How do you cover an oily patch of protein when charged groups sit right beside it? That is the problem posed by this site on gamma-aminobutyric acid receptor-associated protein-like 2 (GABARAPL2), where a helix, strands and loops mix hydrophobic side chains with acidic and basic ones. The binder here is a nanobody.

Target sequence: MKWMFKEDHSLEHRCVESAKIRAKYPDRVPVIVEKVSGSQIVDIDKRKYLVPSDITVAQFMWIIRKRIQLPSEKAIFLFVDKTVPQSSLTMGQLYEKEKDEDGFLYVAYSGENTFGF

Starting nanobody: QVQLVESGGGLVQAGDSLRVSCAGSGFTSSIKVTGWFRQAPGKEREFVASIILGILENYADSVRGRFTISRDNAESMMYLQMNSLKPEDTAVYYCAATSKFSKYYLEPSVYDYWGQGTQVTVSS

Predicted complex (target, then binder):
Amino acid sequence: MKWMFKEDHSLEHRCVESAKIRAKYPDRVPVIVEKVSGSQIVDIDKRKYLVPSDITVAQFMWIIRKRIQLPSEKAIFLFVDKTVPQSSLTMGQLYEKEKDEDGFLYVAYSGENTFGF
Amino acid sequence: QVQLVESGGGLVQAGDSLRVSCAGSGFTSSIKVTGWFRQAPGKEREFVASIILGILENYADSVRGRFTISRDNAESMMYLQMNSLKPEDTAVYYCAATSKFSKYYLEPSVYDYWGQGTQVTVSS
């Protein structure tokens, strides 16, 4: 998947920014949220989030649904590294397991239970 | 202990703007939902706006497009920018917060901490 956040910001800038965030807000994790390319679901209006580490993936998914105003009958799927994360994990646990080399956690969303394409 | 103190209320004319502030002592990352409620004389306290997890902003229909809720980067201050004020906006405005994640942000009973209120009066 092509991440617009990585296209818009150099690796050096991303590393510096994530390190600043983690130092200033140790109980939060920096998360990038982008739509899977080609998905029919509505685009999100903001891609960078500072998320409390003690909320669950399920709770974060609810926030994303509400932010894109997704109707309750429409499906949303979250992917980290092409896999669906366990919804009971905290965002802090997910971050430590799956953070990128630049210090951000990258979360893709789709209206389809498929990744990449 | 979380303590909330509102400020910035006052008397303004219809069509004016006003910003009210909420200072939180102990206003930490443990706070999951923050919001504004208001109470006019003889009426029940009603929902105005909220922020969930610092991410999701919500507004009552009566203020949508005119009011903007925000928090500062240190999350010690919350603001309500009120534009295009109407006499119907006259009320005591209360800041509220809870450390529990809740989908029921419209309900006053969800909020554990409340400020004392700040009076906003809009004359015609």

Every structure and every verdict on binding below comes from computation, with no experiment behind it. Residues are numbered sequentially along each chain, not by an antibody scheme. Each step mutates the nanobody, starting from the best design so far, and is judged against that design.

Problem: What happens with methionine in place of Lys32 in CDR1 and glycine in place of Phe101 in CDR3?

Solution: The pair is predicted to be very harmful and is dropped. Lys32 forms a salt bridge with target Asp54 and touches target Ile55, while Phe101 rests on the target helix at Gln59, Trp62 and Ile63. The variant has no reliable placement. Losing the charge, the ring or both could be responsible.

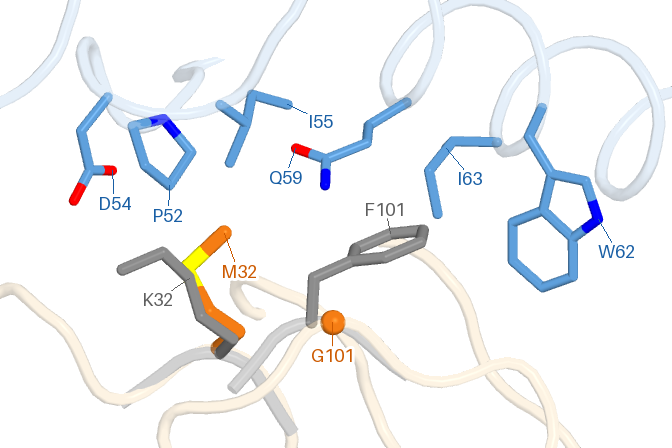
Methionine in place of Lys32 and glycine in place of Phe101, overlaid on the earlier pose near target Asp54 and Trp62, with old side chains gray, new ones orange and target residues blue. The close-ups each come from a single predicted structure, whose polar contacts are dashed; the text goes by what most predictions agree on, which may be fewer bonds.

Problem: What about arginine in place of Leu53 in CDR2?

Solution: This is computed to be strongly unfavorable, so leucine stays. Leu53 lies against target Pro52, Ile55 and Ile63, whereas the arginine variant cannot be placed with confidence. A long, charged side chain probably suits these nonpolar neighbors poorly.

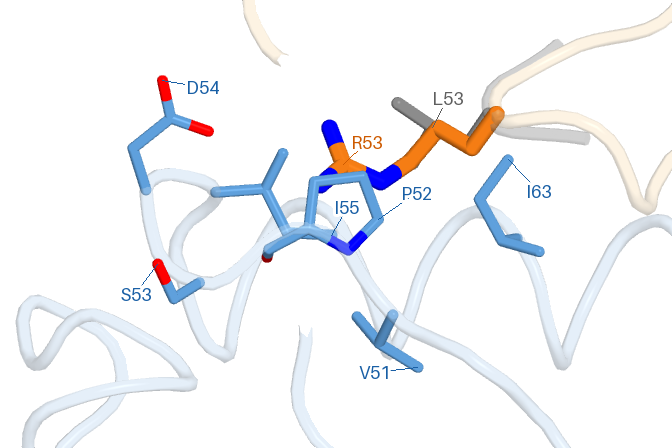
Arginine in place of Leu53, overlaid on the earlier pose near target Pro52, Ile55 and Ile63.

Problem: How does threonine in place of Ser99 in CDR3 fare?

Solution: It is predicted to be helpful and is carried forward. Neither residue keeps a steady contact with the target, so contacts do not explain the gain. Threonine's branched side chain may help shape the loop.

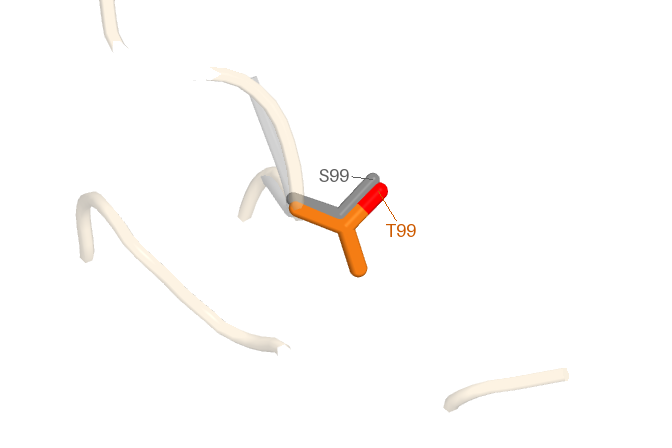
Threonine in place of Ser99, with no target residue near enough to draw.

Problem: What does arginine in place of Leu106 in CDR3 do?

Solution: The mutation is computed to be very unfavorable and is discarded. Neither side chain steadily touches the target, yet the nanobody adopts a different pose. The effect may be indirect, through the conformation of CDR3.

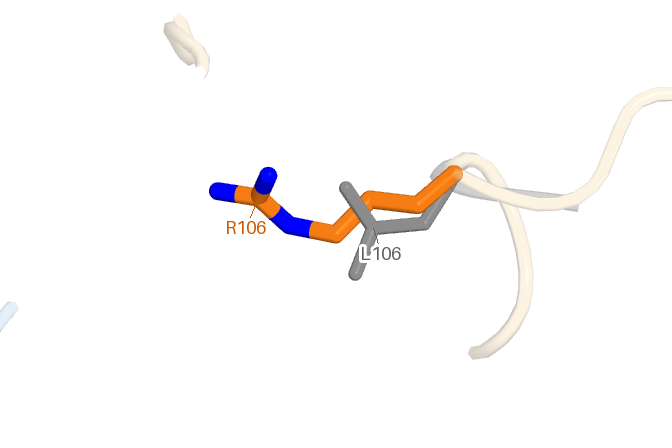
Arginine in place of Leu106, with the old binder overlaid on the new pose and no target residue in range.

Problem: What follows from tryptophan in place of Ile52 and threonine in place of Leu53, both in CDR2?

Solution: Together they are predicted to be very harmful, and neither is kept. Ile52 leans on target Trp62 and Ile63, next to the patch under Leu53, and after the change no dependable pose emerges. The bulky indole may crowd the helix, or threonine's hydroxyl may be costly to bury.

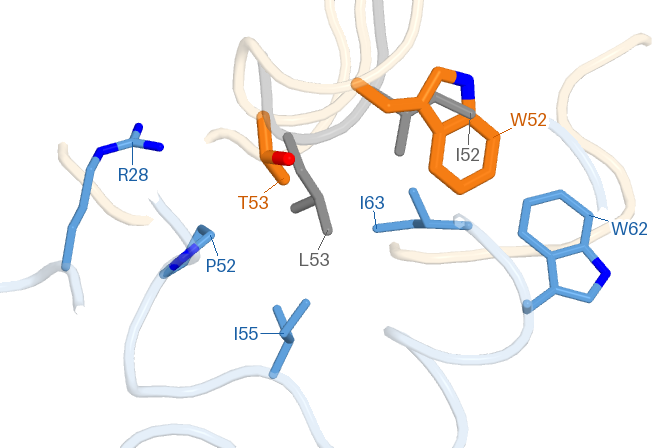
Tryptophan in place of Ile52 and threonine in place of Leu53, with target Pro52, Trp62 and Ile63.

Problem: How about alanine in place of Leu53, with tyrosine in place of Lys103 in CDR3?

Solution: This combination is computed to be favorable and becomes the best design so far. Ala53 keeps only target Pro52 of leucine's partners, and Tyr103 meets target Trp62, as lysine does. Elsewhere, binder Ile55 gains target Val51 and binder Tyr105 reaches Trp62. A smaller residue may let CDR2 settle while tyrosine offers the indole a broader face, but the two effects are not separated.

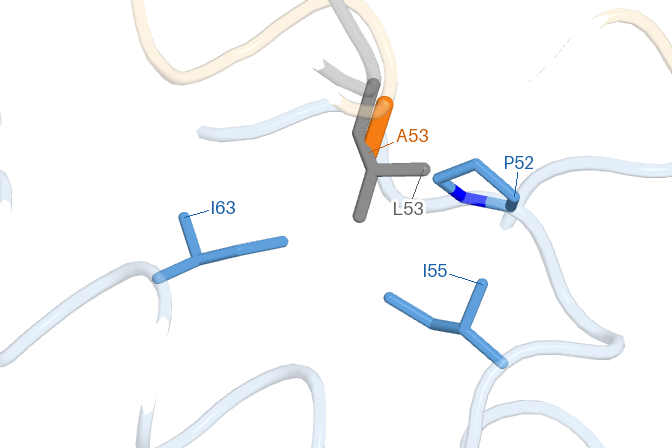
Alanine in place of Leu53, beside target Pro52, Ile55 and Ile63.

Problem: In CDR1, what comes of arginine in place of Ser29 and phenylalanine in place of Ile31?

Solution: They are predicted to be harmless, with no clear gain, and are left behind. Ser29's hydrogen bond to target Asp27 gives way to simple packing, with no salt bridge despite the opposite charges. Ile31 grazes target Arg28, while Phe31 finds no lasting partner. Binder Leu56 also loses target Ile63.

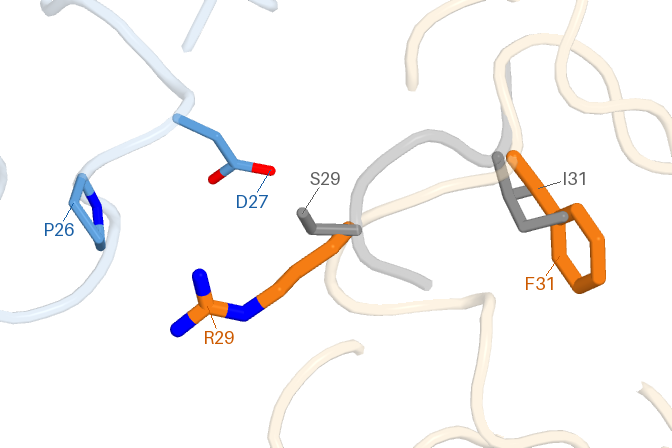
Arginine in place of Ser29 and phenylalanine in place of Ile31, near target Pro26 and Asp27.

Problem: What if tyrosine in place of Ser30 in CDR1 accompanies arginine in place of Leu106?

Solution: The result is computed to be about neutral, and the best design so far stands. Ser30 has no steady contact, Tyr30 only brushes target Asp27, and position 106 still has no regular partner. Arg106's earlier penalty therefore seems to depend on the surrounding sequence, in a way the contacts do not explain.

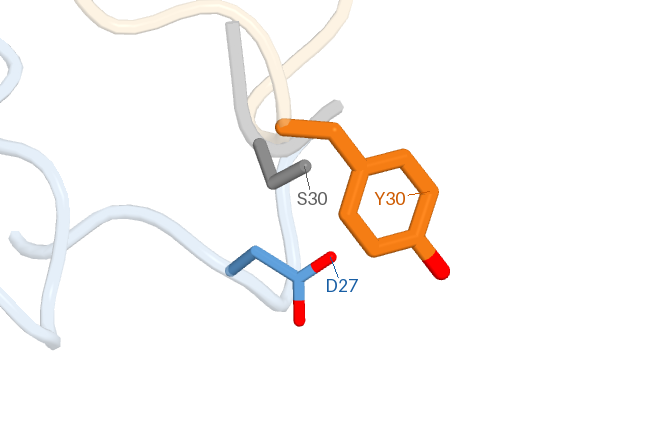
Tyrosine in place of Ser30, near target Asp27.

Problem: How does CDR2 respond to tryptophan in place of Ala53 and tyrosine in place of Ile55?

Solution: The pair is predicted to be severely harmful and is set aside. Ala53 touches target Pro52, while binder Ile55 nestles among target Tyr49, Val51 and Ile63 and makes a backbone hydrogen bond to Arg67. With both rings added, no convincing pose is found, perhaps because one or both lack room.

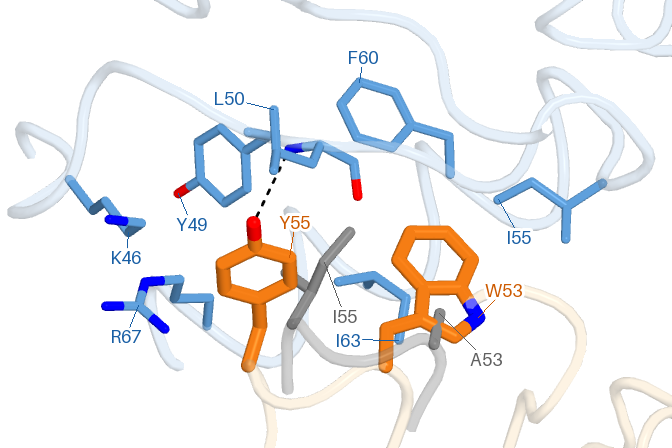
Tryptophan in place of Ala53 and tyrosine in place of binder Ile55, with target Tyr49, Phe60, Ile63 and Arg67.

Problem: What is the effect of valine in place of Ser29 and leucine in place of Val33 in CDR1?

Solution: It is computed to be favorable, and both mutations are kept. Val29 gives up serine's hydrogen bond and merely skims target Asp27, but binder Ser30 now makes a backbone hydrogen bond to Asp27 and rests on target Pro52. Position 33 has no steady contact either way. Binder Ile55 trades target Val51 for Phe60, and binder Leu56 loses target Ile63. The benefit may come from reseating the loops, though neither mutation can be credited alone.

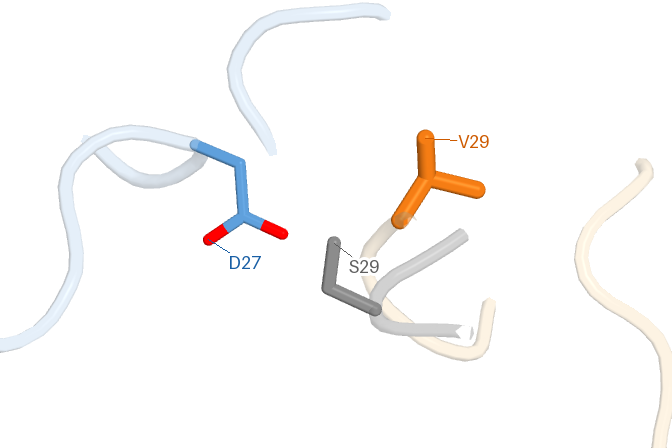
Valine in place of Ser29, near target Asp27.

Problem: What about phenylalanine in place of Ala53, with tryptophan in place of Tyr105 in CDR3?

Solution: These are predicted to be very harmful and go no further. Phe53 leaves target Pro52 for target Ile55, Gln59 and Ile63, while Trp105 keeps tyrosine's contact with Trp62. Binder Phe101 loses Gln59 and Ile63, and binder Ile55 loses target Phe60. The new ring at 53 appears to compete for surface that Phe101 already covers.

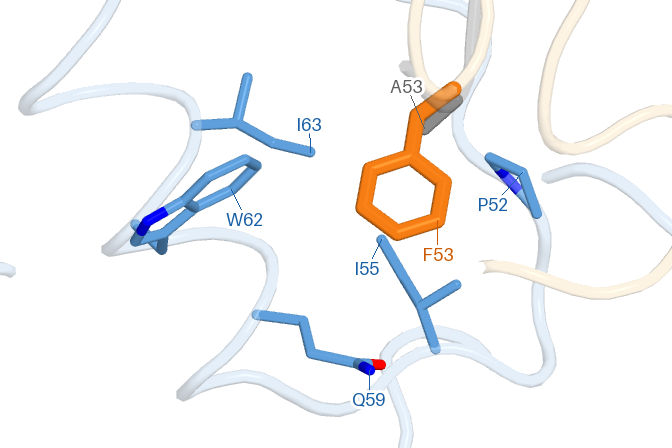
Phenylalanine in place of Ala53, with target Pro52, Ile55, Gln59 and Ile63.

Problem: How do histidine in place of Val29 and tryptophan in place of Ala53 fare?

Solution: Computed to be strongly unfavorable, they are dropped. His29 loses valine's faint touch on target Asp27, and Trp53 shifts from target Pro52 to Gln59, Trp62 and Ile63. New contacts appear, including a hydrogen bond from binder Tyr105 to target Lys66. However, binder Ser30 loses Asp27 and Pro52, and binder Lys32 also loses Pro52, suggesting that the gains do not repay a loosened CDR1.

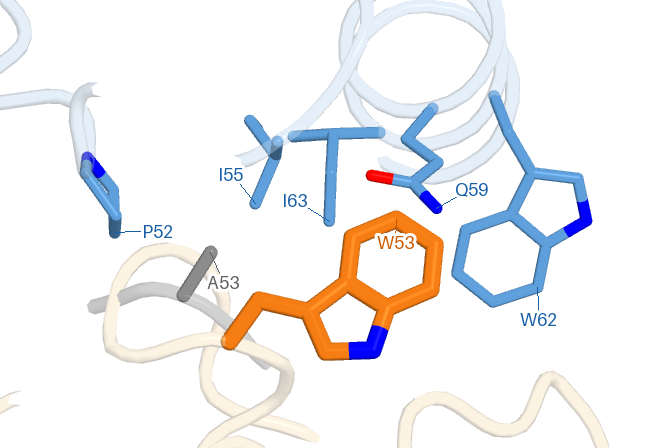
Tryptophan in place of Ala53, with target Pro52, Gln59, Trp62 and Ile63.

Problem: What does valine in place of Thr34 in CDR1 do?

Solution: It is predicted to be harmless but no real improvement, so threonine stays. The mutation swaps a hydroxyl for a methyl at a position with no steady target contact. The salt bridge between binder Glu57 and target Arg67 disappears, which suggests it is dispensable here.

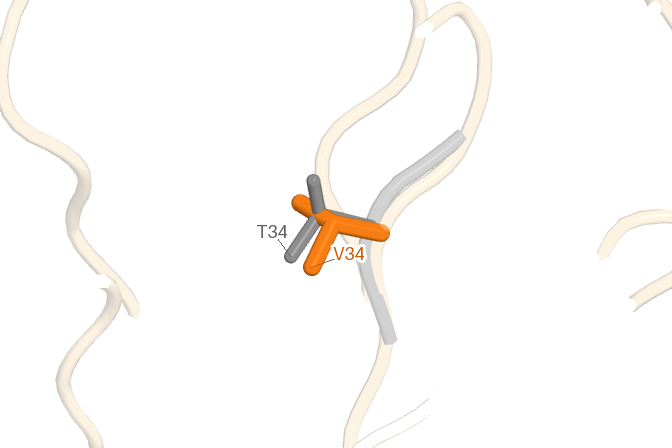
Valine in place of Thr34, with no target residue close enough to show.

Problem: What happens with methionine in place of Ile52 and tryptophan in place of Tyr103?

Solution: The change is computed to be highly unfavorable and is not adopted. Met52 keeps target Ile63 but loses Trp62, while Trp103 spreads from target Trp62 onto Ile63 and Lys66. Binder Phe101 loses Trp62, Glu57 loses its salt bridge, and the framework trades a backbone hydrogen bond to target Arg28 for one to Tyr25. Disturbed packing around Trp62 is a plausible cause.

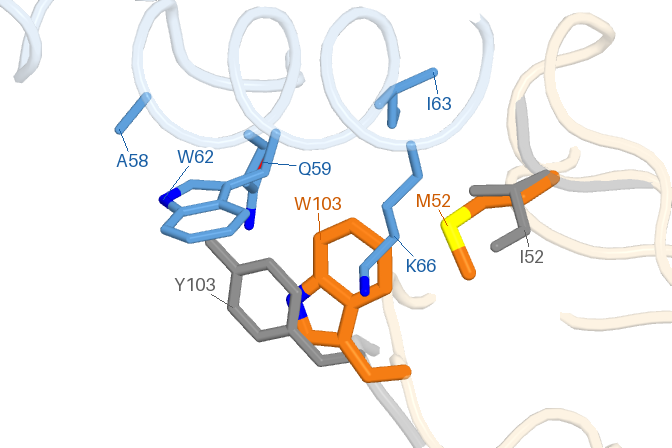
Methionine in place of Ile52 and tryptophan in place of Tyr103, with target Trp62, Ile63 and Lys66.

Problem: What comes of restoring leucine in place of Ala53 and lysine in place of Tyr103?

Solution: The reversal is predicted to be very harmful and is discarded. Leu53 contacts target Ile55, Gln59 and Ile63 instead of Pro52, and Lys103 still meets target Trp62. Binder Ser30 switches its hydrogen bonding from target Asp27 to Asp54, and both Ser30 and Lys32 lose target Pro52. This echoes the variant with His29 and Trp53, hinting that bulk at 53 can unsettle CDR1.

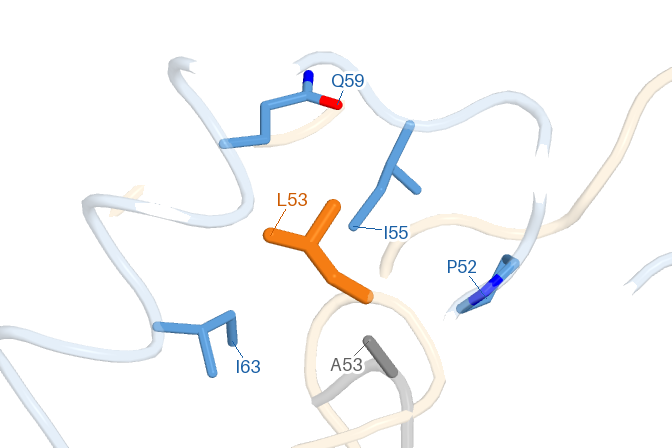
Leucine in place of Ala53, with target Pro52, Ile55, Gln59 and Ile63.

The best design overall carries Val29, Leu33, Ala53, Thr99 and Tyr103. It is computed to be far more favorable than the start, with a confidently modelled interface.

Final sequence: QVQLVESGGGLVQAGDSLRVSCAGSGFTVSIKLTGWFRQAPGKEREFVASIIAGILENYADSVRGRFTISRDNAESMMYLQMNSLKPEDTAVYYCAATTKFSYYYLEPSVYDYWGQGTQVTVSS

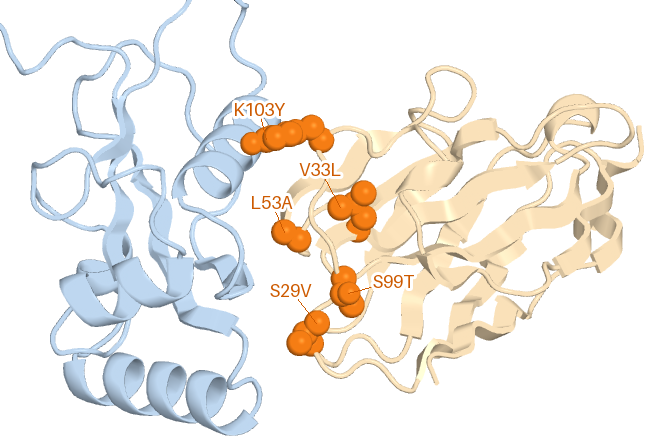
The final complex, with the target pale blue, the binder pale orange and side chains that differ from the start as orange spheres.

The predictions favor a hydrophobic center built around target Trp62 and Ile63. On the binder, that means aliphatic side chains at 52, 55 and 56, aromatic rings at 101, 103 and 105, and a small alanine at 53 against target Pro52. Around this center, binder Lys32 pairs with target Asp54, binder Ser30 makes a backbone hydrogen bond to target Asp27, and framework Asn73 and Glu75 engage target Arg28. Threonine is preferred at binder position 99 despite having no steady contact.

The predictions disfavor charge or large rings at 53, removing Lys32 and Phe101 together, and the combinations that put bigger rings at 52, 55, 103 or 105. Most of this evidence comes from paired mutations, so single positions remain uncertain, but the modelled site tends to reward side chains that leave their neighbors room to pack.